User: The target is a bacterial acylphosphatase: MKRFRAVVRGRVQGVGFRYYTQEKAMSLGLVGYVRNRPDRTVEVIAEGPADTMEEFLRWLHQGPSSASVTRVHVYWQTPQYEFDTFEVRF
The starting nanobody, numbered sequentially along its chain, is: EVKLVESGGGLVQPGGSLRLSCAASGFIFSLTLFGWYRQTPGKQRDLVADISSSSRTNYGDSVKGRFTISRDNTKNTVYLQMNSLKPEDTAVYYCAASDRLLGGKEYWGQGTQVTVSS

A model of the two together, with the target as the first chain:
């Protein structure tokens, strides 16, 4: 079980990024949330098995076709087991 | 045309209560994610609370236990009950909405002023 907080930079707000991220995370069986930040970045908190977490991180670097991801800052964390689904938040 | 209109702000003493309302129109209300943000001059907006279409709620740490977000799908209205108000809660409070069917864009109201002053 792994956990990360990722900060996604680029043209990533107002392009459906949060909802595509939720869809991808749920297809991988991951839990956590995605939200827009006031500094125009997107924050992702995710928990799950190591191999699917690495796949999800690779996806975040690319993003959906409607977005243009320029950078992802990843902060690996100790799993907290605090989520039962993957949410879109504010 | 989508529209969010906040009301219920005002001046209140520390320890007091206010209830903010956000009337939403032009959304499929039952499918819409809503939230409250607040902003003080010169600072970025802070998330206060959000509520999903399935009524799952989340709160900012500084308001957890004091504020309650709720929704009434029959009145197309989102509420923020604010109890035990502190001077640091003074801000303009904004209602926000996002709907996956509208491309996940964020829509914002004009804001309502809350002032907590002794």
């Amino acid at each position: 079980m792994k956990r990360f907080r990722a900060v996604v930079r680029g043209r990533v707000q107002g392009v459906g990024f949060r909802y595509y991220t939720q869809e991808k995370a749920m297809s991988l069986g991951l839990v956590g949330y995605v939200r827009n930040r006031p500094d125009r970045t997107v924050e992702v908190i995710a928990e799950g098995p190591a191999d699917t977490m690495e796949e999800f991180l690779r996806w975040l670097h690319q993003g959906p076709s409607s977005a243009s991801v320029t950078r992802v800052h990843v902060y690996w964390q100790t799993p907290q087991y605090e989520f039962d689904t993957f949410e879109v938040r504010f | 045309e989508v529209k969010l209109v906040e009301s219920g702000g005002g001046l209140v003493q520390p320890g007091g209560s206010l209830r903010l309302s956000c009337a939403a129109s032009g959304f499929i209300f039952s499918l819409t994610l809503f939230g409250w943000y607040r902003q003080t001059p010169g600072k970025q907006r802070d998330l206060v609370a959000d509520i999903s279409s399935s009524s799952r709620t989340n709160y900012g740490d500084s308001v957890k236990g004091r504020f309650t977000i709720s929704r009434d799908n029959t009145k197309n209205t989102v509420y923020l009950q604010m109890n035990s108000l502190k001077p640091e809660d003074t801000a303009v409070y904004y209602c926000a909405a996002s709907d996956r069917l509208l491309g996940g864009k964020e829509y914002w109201g004009q804001g309502t002023q809350v002032t907590v002053s002794s």

Reply: Every structure and effect on binding here is a computational prediction, not a measurement.

User: Binder G35, in CDR1, grazes target F90. Is binding enhanced by G35T?

Reply: No, predicted binding is greatly diminished. The mutant has no reliable pose, perhaps because a branched side chain crowds F90.

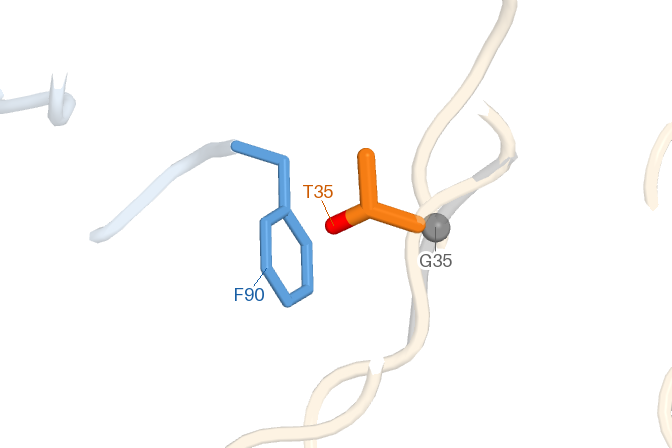
G35T overlaid on the earlier pose, with the old residue gray, the new orange and target F90 blue. Each close-up shows one of several predicted models, with close polar atoms joined by dashes; the discussion ignores those that don't recur across predictions.

User: Binder S98, in CDR3, hydrogen-bonds to target R18 and Y19 and rests against F90. Should I prioritize S98I?

Reply: No, deprioritize it; predicted binding falls sharply. No convincing complex forms. Isoleucine lacks the hydroxyl and is probably too bulky here.

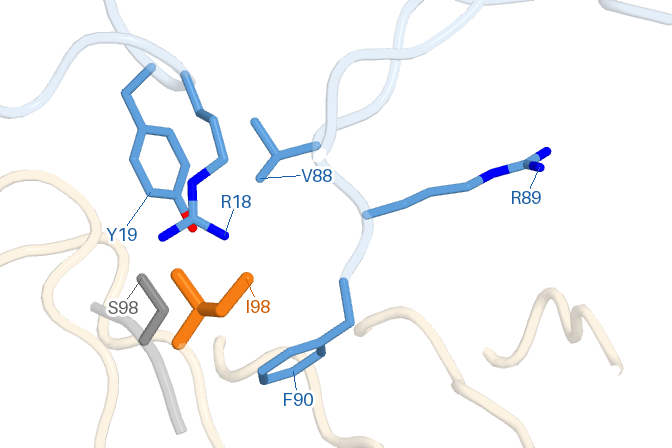
S98I with target R18, Y19 and F90.

User: Binder L33, in CDR1, lies against target V88, R89 and F90. Does L33F tend to improve or spoil binding?

Reply: It is predicted to spoil it badly. The binder's placement becomes uncertain, suggesting that a rigid ring cannot fit where leucine does.

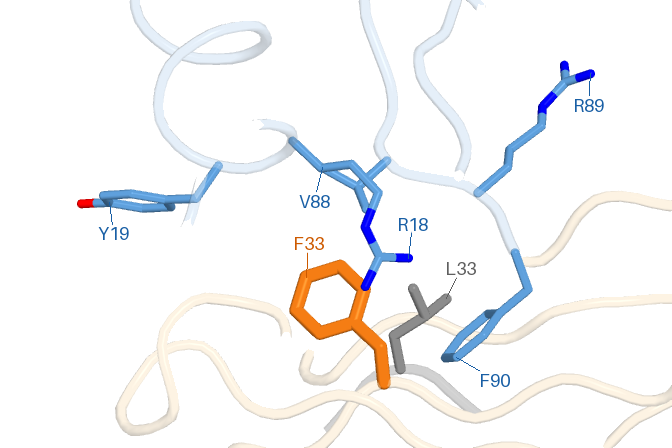
L33F with target V88, R89 and F90.

User: Back at binder S98, with its bonds to target R18 and Y19, does S98A leave affinity intact?

Reply: No, predicted affinity drops. Alanine makes only a backbone hydrogen bond to Y19, losing the R18 bond and F90 contact. Since it adds no bulk, the hydroxyl itself seems to matter.

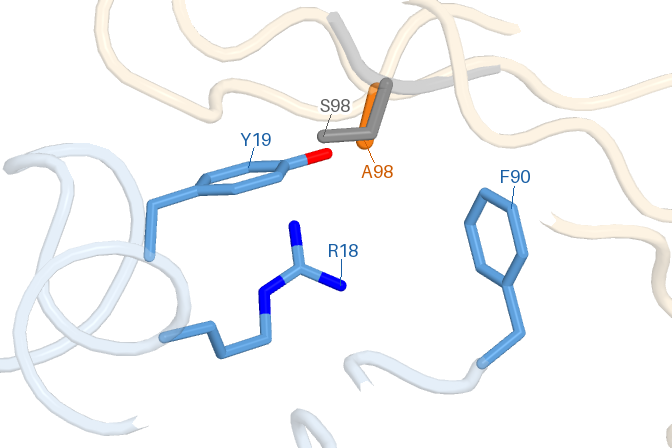
S98A with target R18, Y19 and F90.

User: Binder I28, in CDR1, has no consistent target contact. Does I28T strengthen the binder's hold?

Reply: No, modelled binding stays roughly where it was. Threonine makes no lasting contact either, which likely explains the indifference.

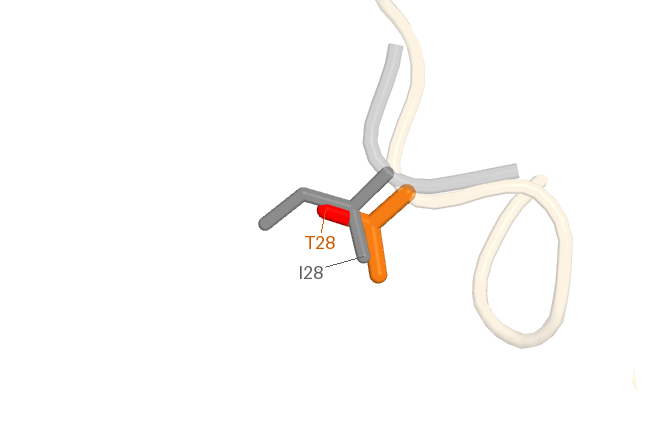
I28T, with no target residue close enough to draw.

User: Does G35R, replacing the binder glycine beside target F90, lose or gain affinity relative to the working design?

Reply: It loses a great deal of predicted affinity. As with threonine, no dependable pose emerges, so there appears to be little room for a side chain.

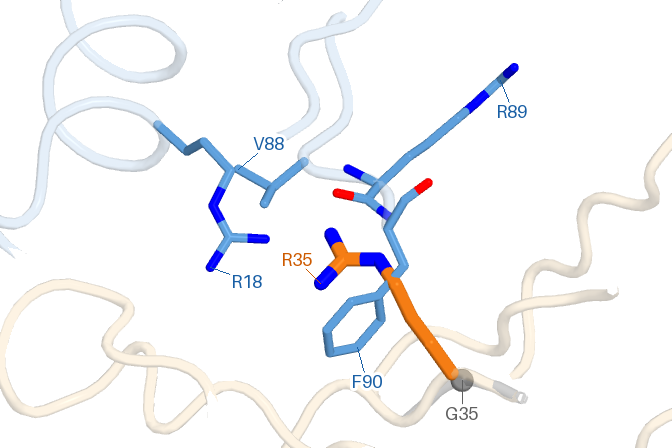
G35R overlaid on the earlier pose, with target R18, V88, R89 and F90.

User: Binder K105, in CDR3, just brushes target G14. Is binding enhanced by K105R?

Reply: No, it is predicted to be essentially unaltered. Arginine brushes G14 too, and trading one long positive side chain for another probably matters little at so light a contact.

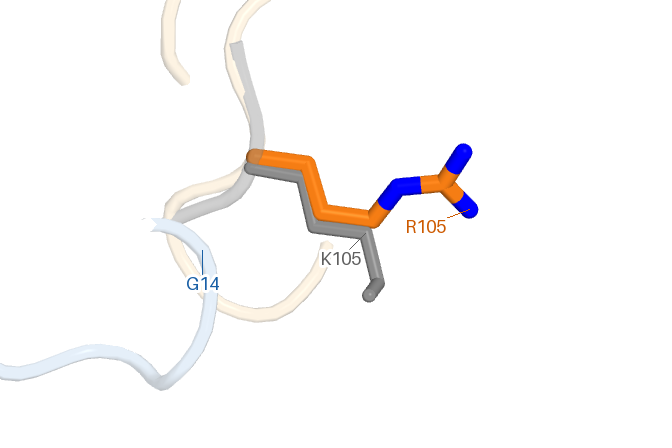
K105R with target G14.

User: Binder G103, in CDR3, shares a backbone-to-backbone hydrogen bond with target G16. Should I prioritize G103T?

Reply: No particular reason; computed binding is about the same. Threonine keeps that bond, presumably because it needs only main-chain atoms.

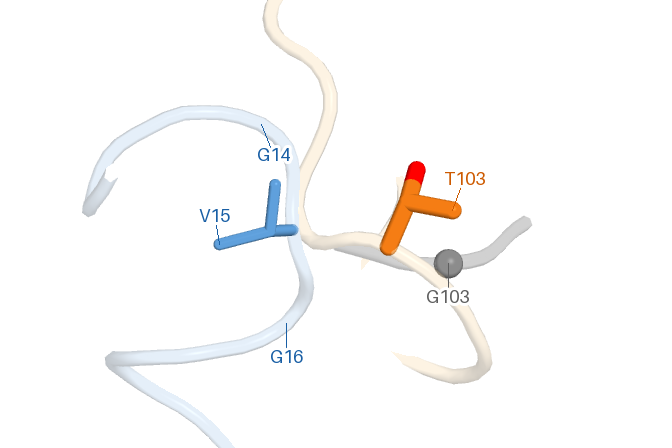
G103T with target G14, V15 and G16.

User: Does S98W, at the binder serine touching target R18, Y19 and F90, tend to improve or spoil binding?

Reply: It is expected to spoil it severely. No credible pose remains. Tryptophan, like isoleucine, removes the hydroxyl and adds bulk, which may be why both fare worse than alanine.

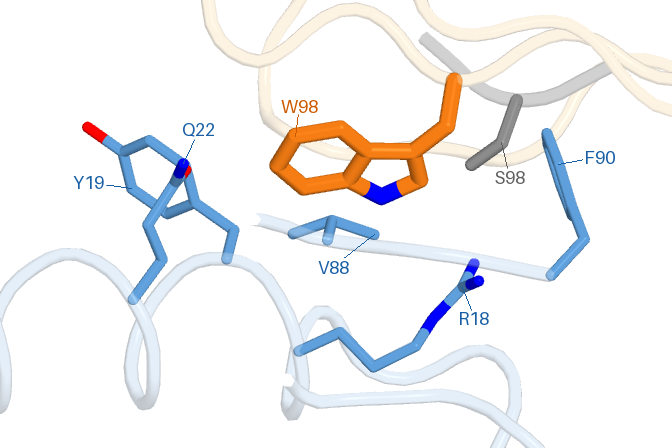
S98W with target R18, Y19, Q22 and F90.

User: Binder N58, in CDR2, hydrogen-bonds to target E87 and R89 and leans on R89. Does N58D leave affinity intact?

Reply: No, predicted affinity drops steeply. The binder cannot be placed with confidence. Aspartate has a similar shape but lacks the amide donor, and its charge may repel E87. The starting sequence is still the working design.

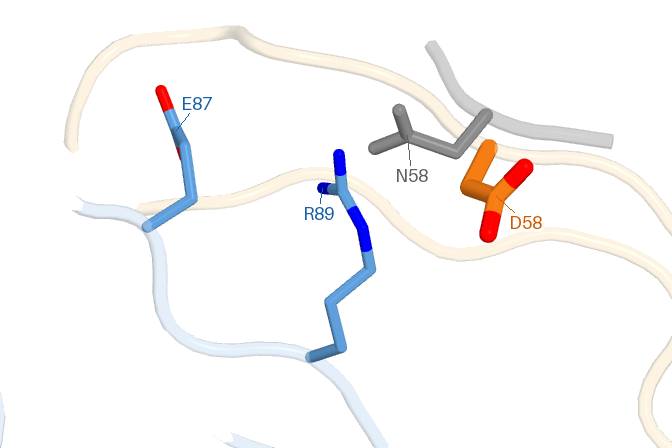
N58D with target E87 and R89.

User: Binder D99, in CDR3, only skims target Y19. Does D99S strengthen the binder's hold?

Reply: Yes, it strengthens predicted binding, and this mutant becomes the working design. Serine also only skims Y19, but neighbouring binder R100 gains a hydrogen bond to the Y19 backbone. Removing the negative charge may free that arginine to settle against the target's helix.

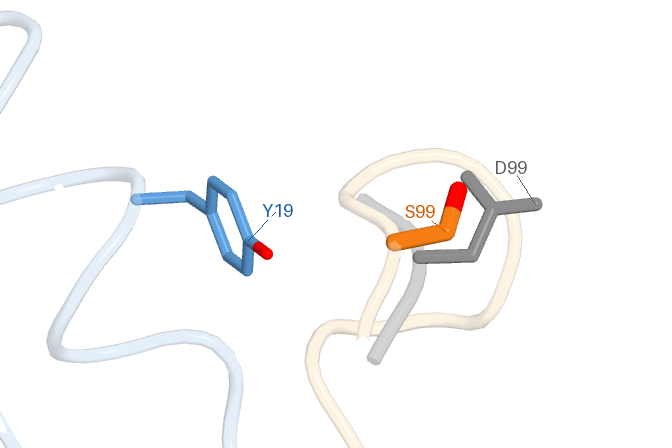
D99S with target Y19.

User: Binder R100 now lies against target Y19, bonds to its backbone and forms a salt bridge with E23. Does R100I lose or gain affinity?

Reply: It loses predicted affinity. Isoleucine still touches Y19 but makes neither polar link, which is the likely cost. Elsewhere, binder Y37 gains a hydrogen bond to the backbone of target F90, and binder R56 loses contact with target T85.

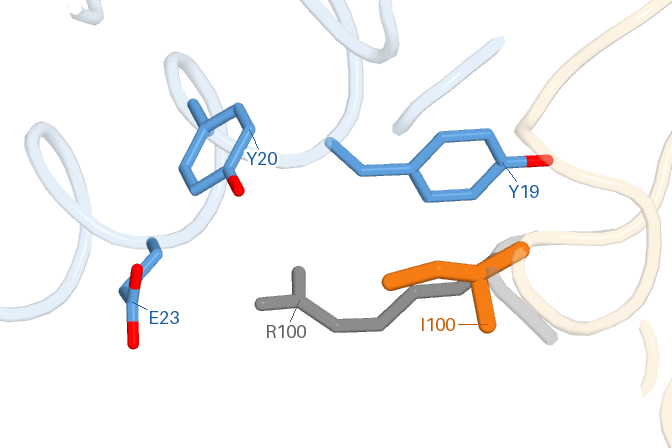
R100I with target Y19, Y20 and E23.

User: Binder S52, in CDR2, makes no persistent contact with the target. Is binding enhanced by S52N?

Reply: Yes, modelled binding is enhanced, so S52N joins D99S in the working design. Asparagine just reaches target E87, while binder N58 loses its hydrogen bond to E87 and binder R56 its contact with target T85. The longer amide may offer E87 a new partner, but these contacts do not clearly explain the gain.

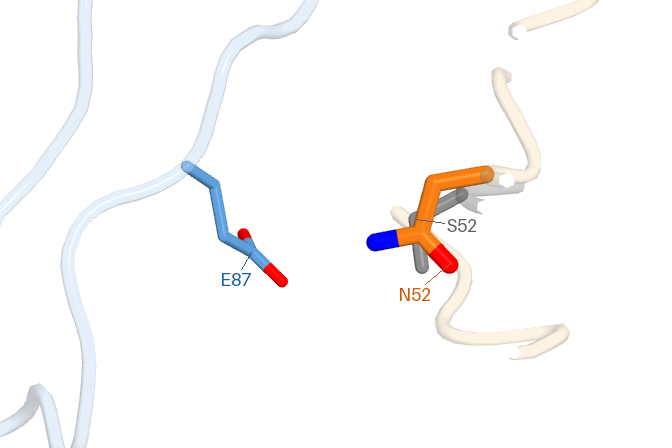
S52N with target E87.

User: Binder R100 still engages target Y19 and E23. Should I prioritize R100P?

Reply: No, deprioritize it; predicted binding falls. Proline sits against Y19 without the hydrogen bond or salt bridge. Together with isoleucine, this suggests that nonpolar contact alone cannot replace arginine.

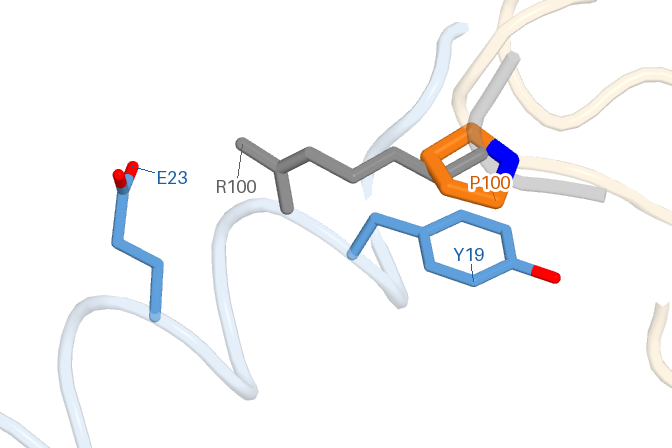
R100P with target Y19 and E23.

User: Binder E106, in CDR3, forms a salt bridge with target R18, hydrogen-bonds to N36 and presses against R18 and F90. Does E106D tend to improve or spoil binding?

Reply: It tends to improve predicted binding, and the working design takes it on. Aspartate keeps the salt bridge and hydrogen bond while giving up the packing. The shorter side chain may hold the same partners with less crowding or less flexibility to lose.

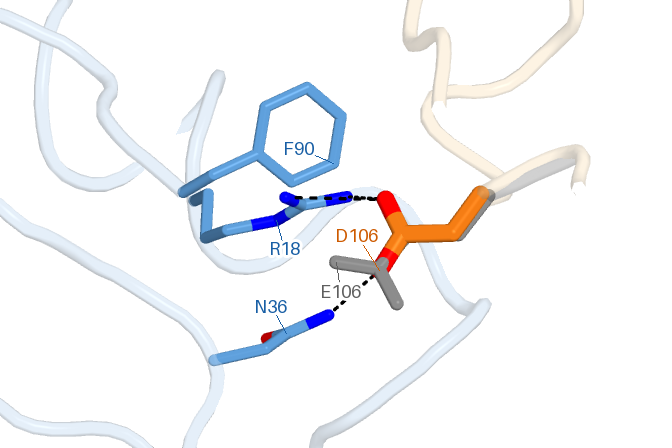
E106D with target R18, N36 and F90.

User: Binder L33 still nestles against target V88, R89 and F90. Does L33Y leave affinity intact?

Reply: No, computed affinity drops, so leucine stays. Tyrosine touches target Y19 and V88 but loses R89 and F90. As with phenylalanine, an aromatic ring seems the wrong shape for this spot.

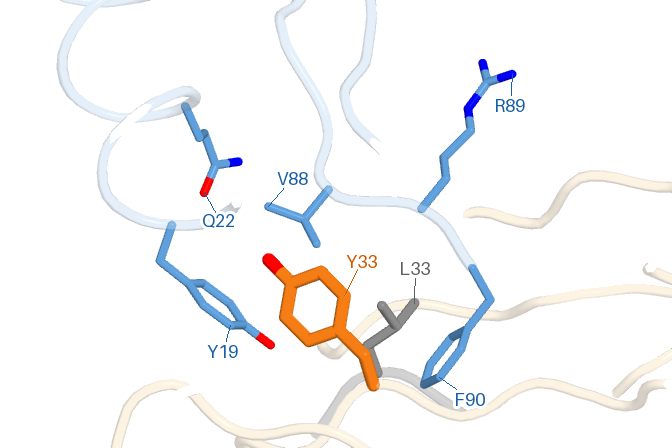
L33Y with target Y19, V88, R89 and F90.

User: Which design is best overall?

Reply: The D99S/S52N/E106D mutant, which is predicted to bind far better than the start: EVKLVESGGGLVQPGGSLRLSCAASGFIFSLTLFGWYRQTPGKQRDLVADINSSSRTNYGDSVKGRFTISRDNTKNTVYLQMNSLKPEDTAVYYCAASSRLLGGKDYWGQGTQVTVSS

Its interface is modelled with confidence, and in that complex binder N52 hydrogen-bonds to target E87.

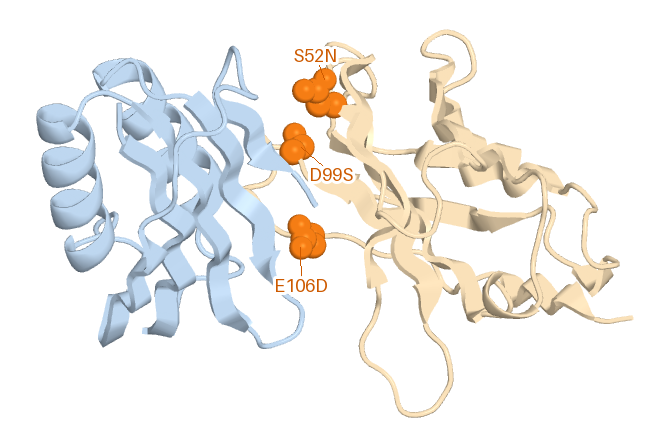
The final complex, with the target pale blue, the binder pale orange and the D99S/S52N/E106D side chains as orange spheres.

User: What does this target want from a binder?

Reply: The predictions favor a snug pocket for the target's last residue, F90, lined by binder L33, Y37, L47, D50, A96 and S98, with D50 also bonding to its backbone. Among the residues compared, leucine suits binder position 33, glycine suits 35, and serine suits 98, where it bonds to target R18 and Y19.

Around that pocket, they favor polar partners. On the target's helix, R18 pairs with a short acid at binder 106, and E23 with arginine at binder 100, next to which serine is preferred over aspartate at 99. In CDR2, binder R56 forms salt bridges with target D84 and E87, while neutral amides at 52 and 58 bond to target E87 and R89 respectively.

The binder edits I28T, G103T and K105R make little predicted difference. The predictions argue against aromatic rings at 33, added bulk at 35 or 98, losing the hydroxyl at 98, a negative charge at 58 and nonpolar replacements at 100.